Reading a nanobody interface through its mutations

The starting design is a nanobody modelled against a nucleotidyltransferase domain-containing protein from Bacillota, possibly just one domain of it. Nothing here is measured in a lab: the structures and the verdict on each variant both come from computation.

Target sequence: MGQITNKTGLALDSRLKKLPQNRLKKLQDYLSGQKDIVAVYLFGSFGTGYQHNYSDIDLGIVFSPQSLPDLNRELTLEADIALILGRDDIDLVNLNRAALALRYRAVSQGVIIYEGDGTAASDFLENTYRLYGDYQIDLNRYYREYRKALQEAYFNGGS

Starting nanobody: QVKLQQSGGGLVQPGGSLRLSCAASESISNPNRMGWYRQAPGNQRELVATILDSGTSAYADSVKGRFTISRDNAKNTVYLQMNNLEPGDTAVYYCNLIIYLPGRQKLKYWGQGTQVTVSS

Modelled complex:
Amino acid sequence: MGQITNKTGLALDSRLKKLPQNRLKKLQDYLSGQKDIVAVYLFGSFGTGYQHNYSDIDLGIVFSPQSLPDLNRELTLEADIALILGRDDIDLVNLNRAALALRYRAVSQGVIIYEGDGTAASDFLENTYRLYGDYQIDLNRYYREYRKALQEAYFNGGS
Amino acid sequence: QVKLQQSGGGLVQPGGSLRLSCAASESISNPNRMGWYRQAPGNQRELVATILDSGTSAYADSVKGRFTISRDNAKNTVYLQMNNLEPGDTAVYYCNLIIYLPGRQKLKYWGQGTQVTVSS
């Protein structure tokens, strides 16, 4: 489990500059006591130089499928993490319930900051990429059919 | 626009008690969280205590056992009971409200701040 999250990630250093290392360590210790948490990703506009929403720090959480949280659990986690980090700009995202595009963005563009179950985390990552590939194929078929229908509507009358 | 009106605070000797109040200008039906932050001169603002609309609460380690957060949803008001105050609790205290909206959107509101001074 990498405390130094990625030797190749200069973006990781930039993303983590807002987080003192002692507080990141406290967060990781807190997360290790939460048996329903498989992995946590840091993602979003934090450290990318692009500002798209009002949150400065997006945390994507993968939960165990056997222990999916209710809303109160999610809000309690967000509150606890805000207390640990000493910040009011934490946005916690349940990746098990996120829309597929958001889920994909979190795991593909994010950096893992905690991994409680490596096998489950790898499974979640692999499932995300598989589902997103299928989604892209279906979306491409839909737009191909839609464009075909538009062409028939506008050009068949003129031929 | 929700407005947050704070009251309470002031000067107290070490070991004393104060109660802070923060009233929201309207009732809030969405899931929400209220809380208290404090900022001493030269320091960053820190979250002290927070409470969900469900009543679930959490505290910073520095105030556990001495501070109690509570809320009255009928009055749209959150309270911070501060007991056994220490000089290190001296700060401007800010009330905060976060309203959770669909689509992962949030509305955030801040009170005007109130000074708490603990001096011997």

Numbering runs sequentially along each chain, not by an antibody scheme. The nanobody's Pro31, Leu47, Leu52 and Tyr100 lie against a helical target surface bearing Leu71, Leu75, Ala82 and Leu83. Its Arg33, Arg45, Arg104 and Lys106 form salt bridges among the target's Asp58, Glu78, Asp88 and Asp91. All mutations are in the nanobody, and each variant is built on and compared with the reference, the best design so far.

1. What does Y59D, in CDR2, do? Prediction: the calculation favors it. Tyrosine and aspartate both only graze the target's Leu83, while the nanobody's Leu47 gains a contact with target Gly86. These small differences do not explain the gain. The variant becomes the reference.

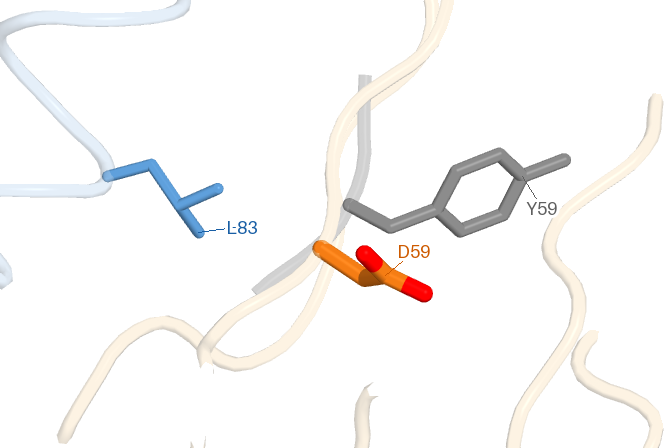
Y59D near target Leu83, with the old side chain gray, the new one orange and target residues blue. The close-ups each come from a single predicted structure, whose polar contacts are dashed; the description keeps to bonds found in a majority of the models.

2. How do R33E, Y100L and K106R fare together? Prediction: the effect is strongly negative. In the reference, Arg33 of CDR1 rests on target Ala79. In CDR3, Tyr100 lies against target Leu75 and hydrogen-bonds to Glu78, while Lys106 pairs with Glu78 and bonds to the Ile90 backbone. The variant has no reliable placement. Adding an acid near an acidic surface and losing a hydroxyl could both hurt, but the mutations cannot be separated.

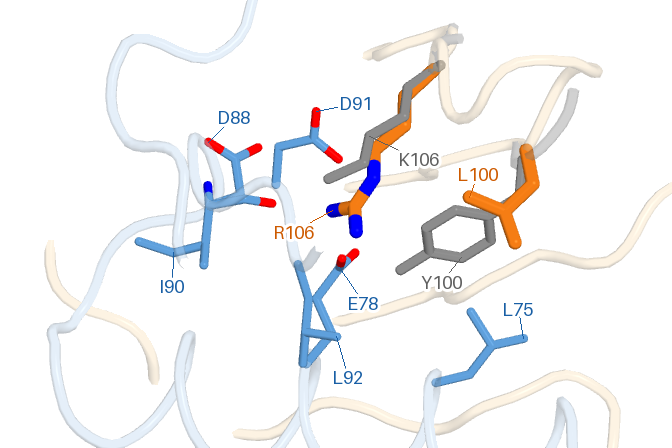
K106R and Y100L overlaid on the earlier pose, with target Leu75, Glu78, Asp88, Ile90, Asp91 and Leu92.

3. What about R33K, N96G and Y100S? Prediction: this set is heavily disfavored by the calculation. The model cannot dock it with confidence. Lysine keeps the charge at 33, but glycine lacks the side chain of Asn96, a CDR3 residue that hydrogen-bonds to target Asp88. Serine is probably too short to span target Leu75 and Glu78 as Tyr100 does. Any of the three may contribute.

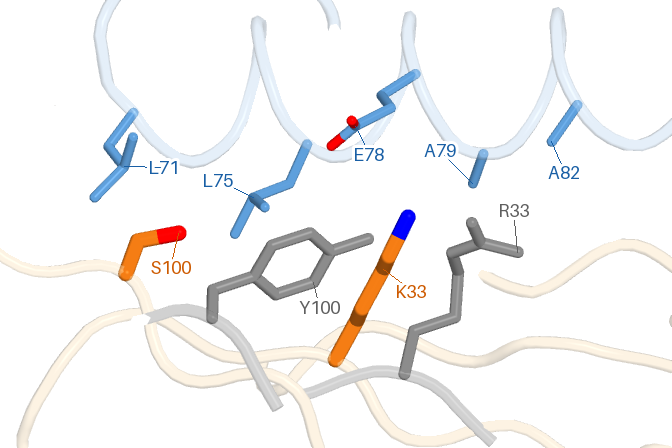
R33K and Y100S with target Leu71, Leu75, Glu78, Ala79 and Ala82.

4. Does T56S, in CDR2, make a difference? Prediction: the effect is about neutral. Thr56 only brushes target Asn72 and Thr76, and serine, one methyl group smaller, makes no lasting contact. Little seems to depend on that methyl, and the reference stands.

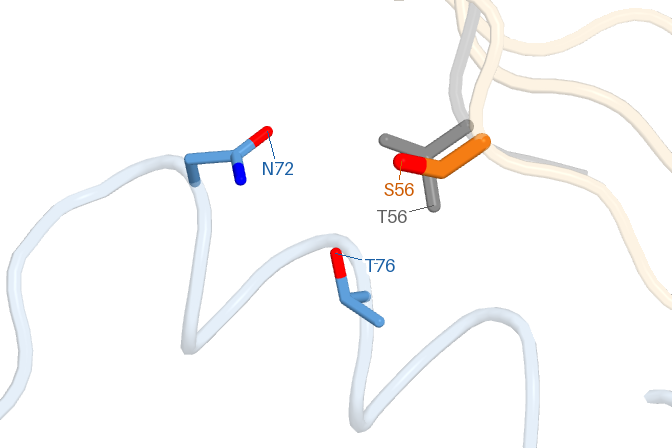
T56S beside target Asn72 and Thr76.

5. What follows from L52F, D59Y and K108R? Prediction: the effect is negative. In CDR2, Phe52 keeps leucine's contacts with target Leu75 and Thr76 and adds Ala79, while Tyr59 still skims Leu83. In CDR3, Arg108 keeps lysine's bond to the target's Asp88 backbone and adds a salt bridge to Asp56. However, the nanobody's Ser54 and Tyr100 lose their hydrogen bonds to Asn72 and Glu78, and its Leu47 leaves Gly86. The bulkier ring may shift the fit, though it is not tested alone.

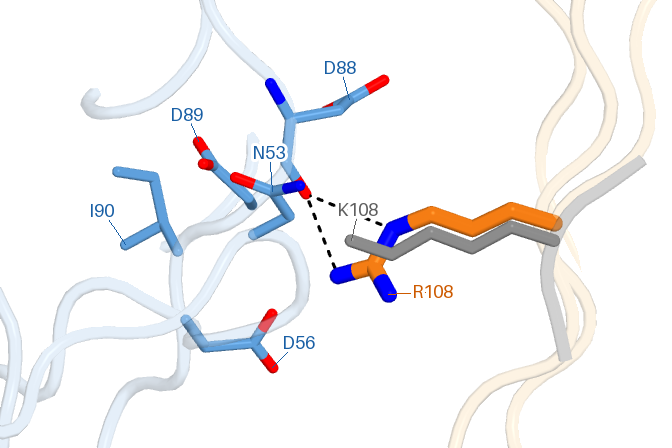
K108R with target Asn53, Asp56, Asp88, Asp89 and Ile90.

6. What happens with S54A, in CDR2? Prediction: the calculation is essentially indifferent. Alanine gives up serine's hydrogen bond to target Asn72. Meanwhile the nanobody's Pro31 gains contact with target Leu75, and its Thr50 and Ala58 with Leu83. The bond may be dispensable, or the new packing may offset its loss. Ser54 stays.

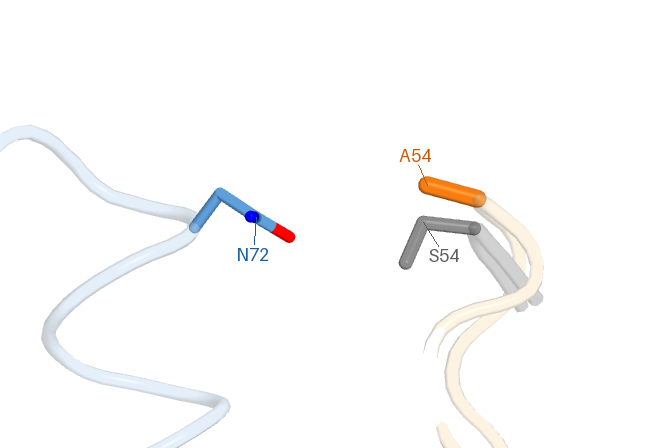
S54A beside target Asn72.

7. How does the set P31V, I98Y and K106Y compare? Prediction: the calculation strongly disfavors it. In the reference, Pro31 of CDR1 sits against target Leu71, Ile98 of CDR3 lightly touches Asp88, and Lys106 pairs with Glu78. Two large rings and a lost positive charge could disturb CDR3, but no trustworthy pose emerges to show what goes amiss.

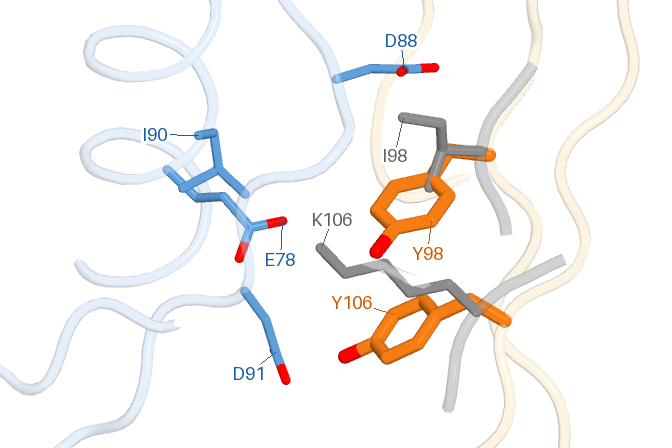
K106Y and I98Y overlaid on the earlier pose, with target Glu78, Asp88, Ile90 and Asp91.

8. What does A58S, in CDR2, do? Prediction: the effect is positive. Ala58 makes only glancing contact with target Asp80 and Leu83, whereas serine hydrogen-bonds to Asp80. The likely benefit is a hydroxyl that reaches a carboxylate while adding little bulk. This variant, carrying Asp59 and Ser58, becomes the reference.

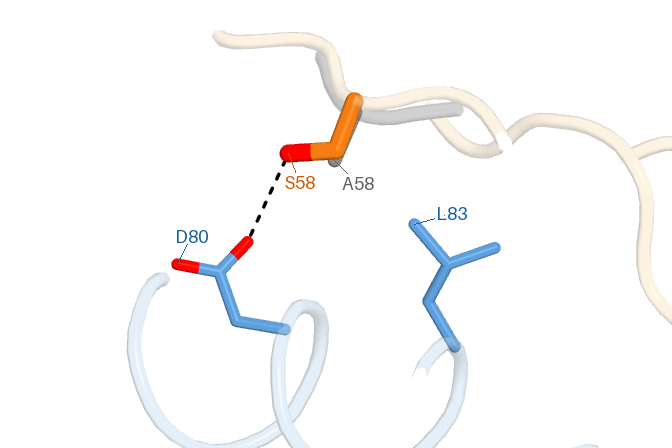
A58S with target Asp80 and Leu83.

9. What about K108R by itself? Prediction: there is no appreciable change. Arginine keeps the bond to the target's Asp88 backbone and adds a salt bridge to its side chain. The nanobody's Tyr37 also bonds to Asp88 and its Ser58 meets Leu83, but its Arg104 loses the salt bridge to target Asp58. Gains and losses may cancel, and the mutation is not kept.

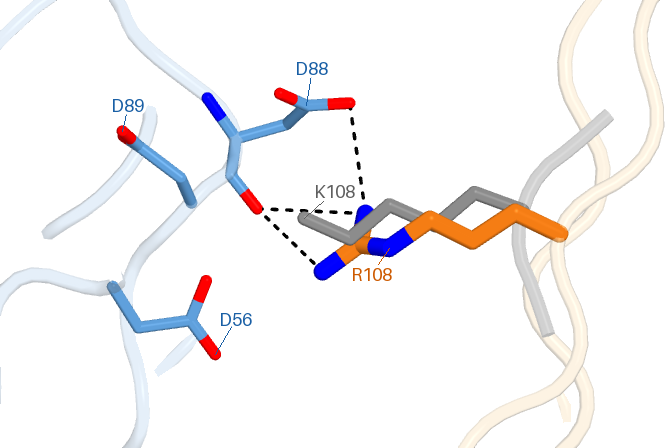
K108R with target Asp56, Asp88 and Asp89.

10. How does K106Q, in CDR3, fare? Prediction: the effect is large and negative. Lys106 joins a salt bridge to target Glu78 with a hydrogen bond to the Ile90 backbone. Glutamine can donate hydrogen bonds but is shorter and uncharged, and the complex no longer takes a dependable pose. This single mutation suggests that lysine's charge and reach anchor the interface.

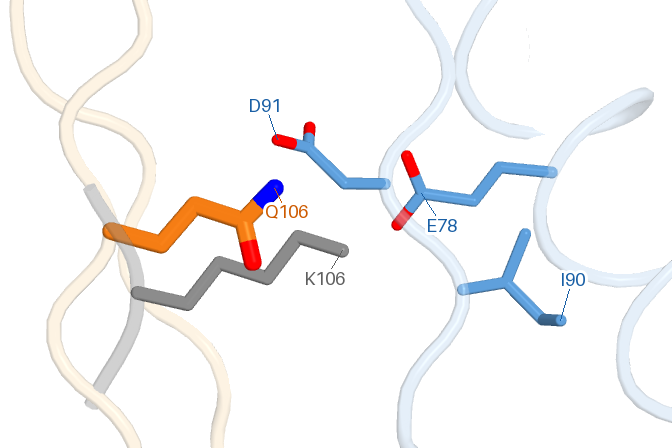
K106Q with target Glu78, Ile90 and Asp91.

11. What comes of D59S, Y100R and R104E? Prediction: they are sharply disfavored by the calculation. Ser59 still grazes target Leu83. Arg100 contacts Leu71 and Leu75 and pairs with Glu74, giving up tyrosine's bond to Glu78. In CDR3, Arg104 bridges target Asp58 and Asp91 and touches Leu102, whereas Glu104 ends up near the like-charged Glu74. The nanobody's Lys106 and Lys108 also lose their bonds to the target backbone, although its Arg33 and Arg45 gain salt bridges. The charge reversal is a plausible cause, but it is not isolated.

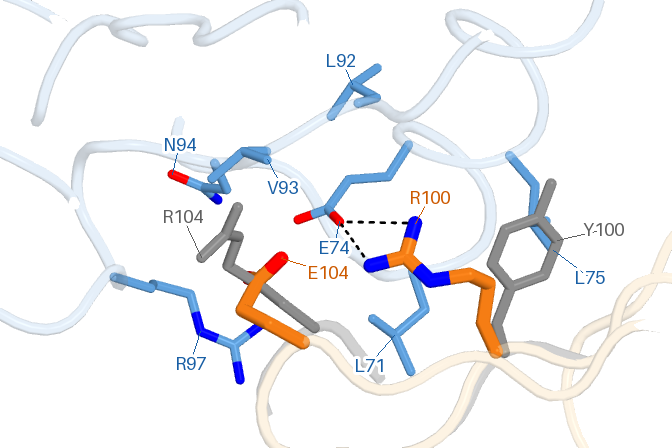
R104E and Y100R, with the old binder overlaid on the new pose, among target Leu71, Glu74, Leu75, Leu92, Val93, Asn94 and Arg97.

12. And T56S with S58D and Y100Q? Prediction: the effect is markedly negative. The model finds no convincing arrangement. T56S alone is neutral in variant 4, so suspicion falls on the others. Aspartate puts a negative charge where Ser58 bonds to target Asp80, and glutamine lacks the ring Tyr100 lays against target Leu75. Their shares are unknown.

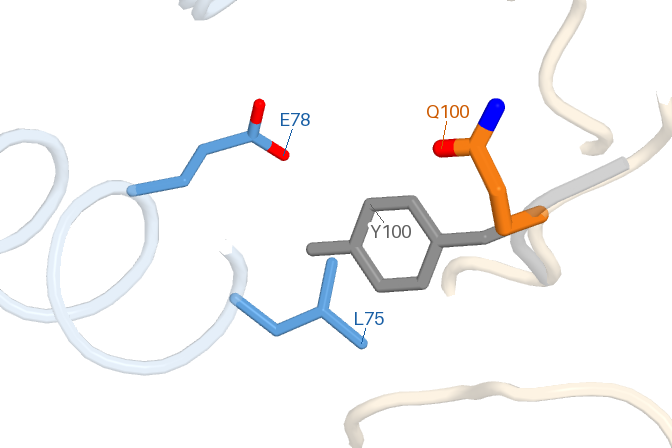
Y100Q overlaid on the earlier pose, with target Leu75 and Glu78.

13. What does N30R, in CDR1, do? Prediction: the result is practically unchanged. Neither asparagine nor arginine keeps steady contact with the target, so the added charge apparently finds no partner. The reference is retained.

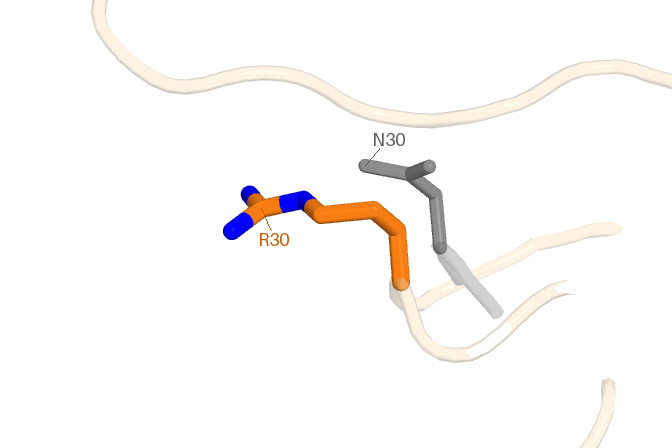
N30R, with no target residue near enough to draw.

14. Does S57P, in CDR2, make a difference? Prediction: it is neither favored nor disfavored. Neither side chain engages the target consistently, though the nanobody's Tyr37 gains a hydrogen bond to target Asp88. The loop seems to tolerate proline's restricted backbone, but the reference stays as it is.

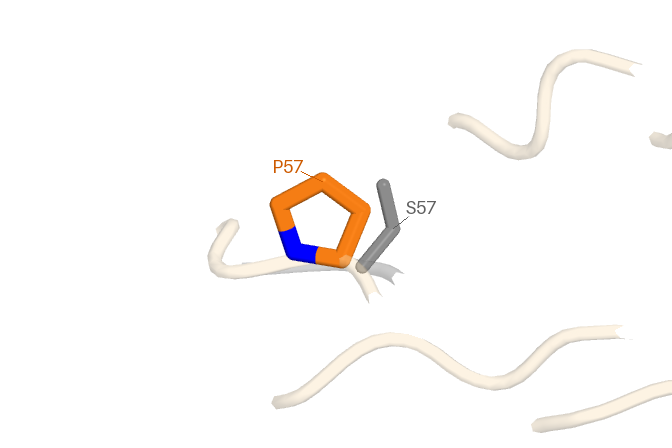
S57P, with no target residue close enough to show.

15. How do S57P, D59Y and K108R fare together? Prediction: the combination is favored by the calculation. Pro57 stays clear of the target, and Tyr59 grazes Leu83 as aspartate does. Arg108 keeps the backbone bond to target Asp88 and adds packing and a salt bridge there, while the nanobody's Tyr37 hydrogen-bonds to the same residue. A firmer hold on Asp88 may help, but S57P and K108R are each neutral alone, and D59Y reverses an earlier gain. No one mutation earns the credit. All three are kept.

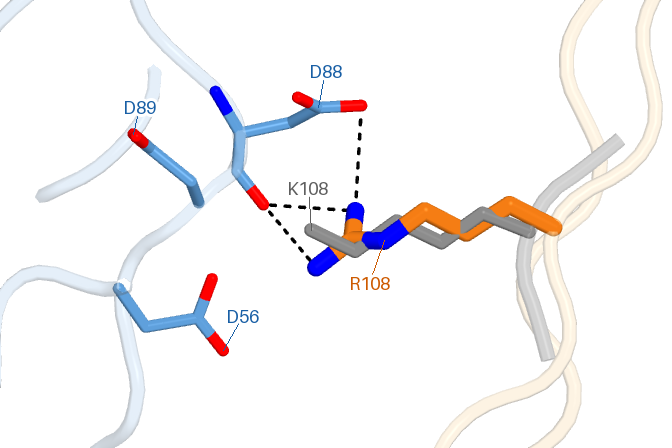
K108R alongside target Asp56, Asp88 and Asp89.

Variant 15 is the best design overall. With Tyr59 restored, it differs from the start by S57P, A58S and K108R. The calculation strongly favors it over the start, though its predicted interface is only moderately confident.

Final nanobody: QVKLQQSGGGLVQPGGSLRLSCAASESISNPNRMGWYRQAPGNQRELVATILDSGTPSYADSVKGRFTISRDNAKNTVYLQMNNLEPGDTAVYYCNLIIYLPGRQKLRYWGQGTQVTVSS

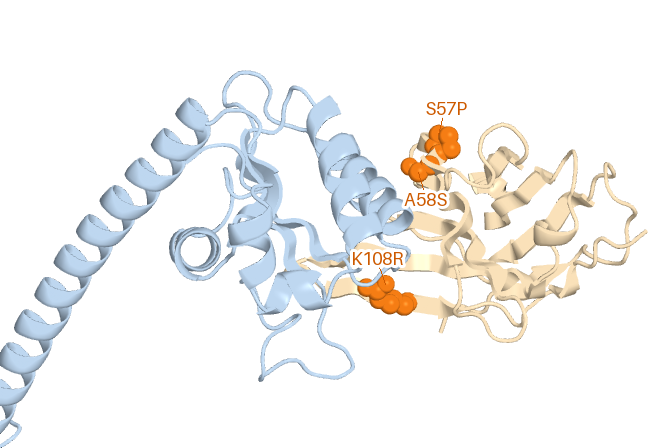
The final complex, with the target pale blue, the nanobody pale orange and side chains that differ from the start as orange spheres.

For this target, the predictions favor a positively charged CDR3 facing the acidic patch. The clearest case is the nanobody's Lys106, which reaches target Glu78, Asp91 and the Ile90 backbone. Arg104 pairs with target Asp58 and Asp91, and lysine or arginine at 108 holds Asp88, joined in the final design by framework Tyr37.

Along the helical surface, the favored designs keep nonpolar Pro31, Leu47 and Leu52 against the target's leucines, and a small hydroxyl at 58 for target Asp80. They also keep Tyr100, with its ring on target Leu75 and its hydroxyl toward Glu78. Every variant replacing it is strongly disfavored, though each carries other mutations too.

Nanobody positions 30, 54, 56 and 57 tolerate the substitutions tried, and 59 shows no consistent preference. The predictions argue against neutralizing Lys106 and, less directly, against acids at 33, 58 or 104 and extra bulk at 52.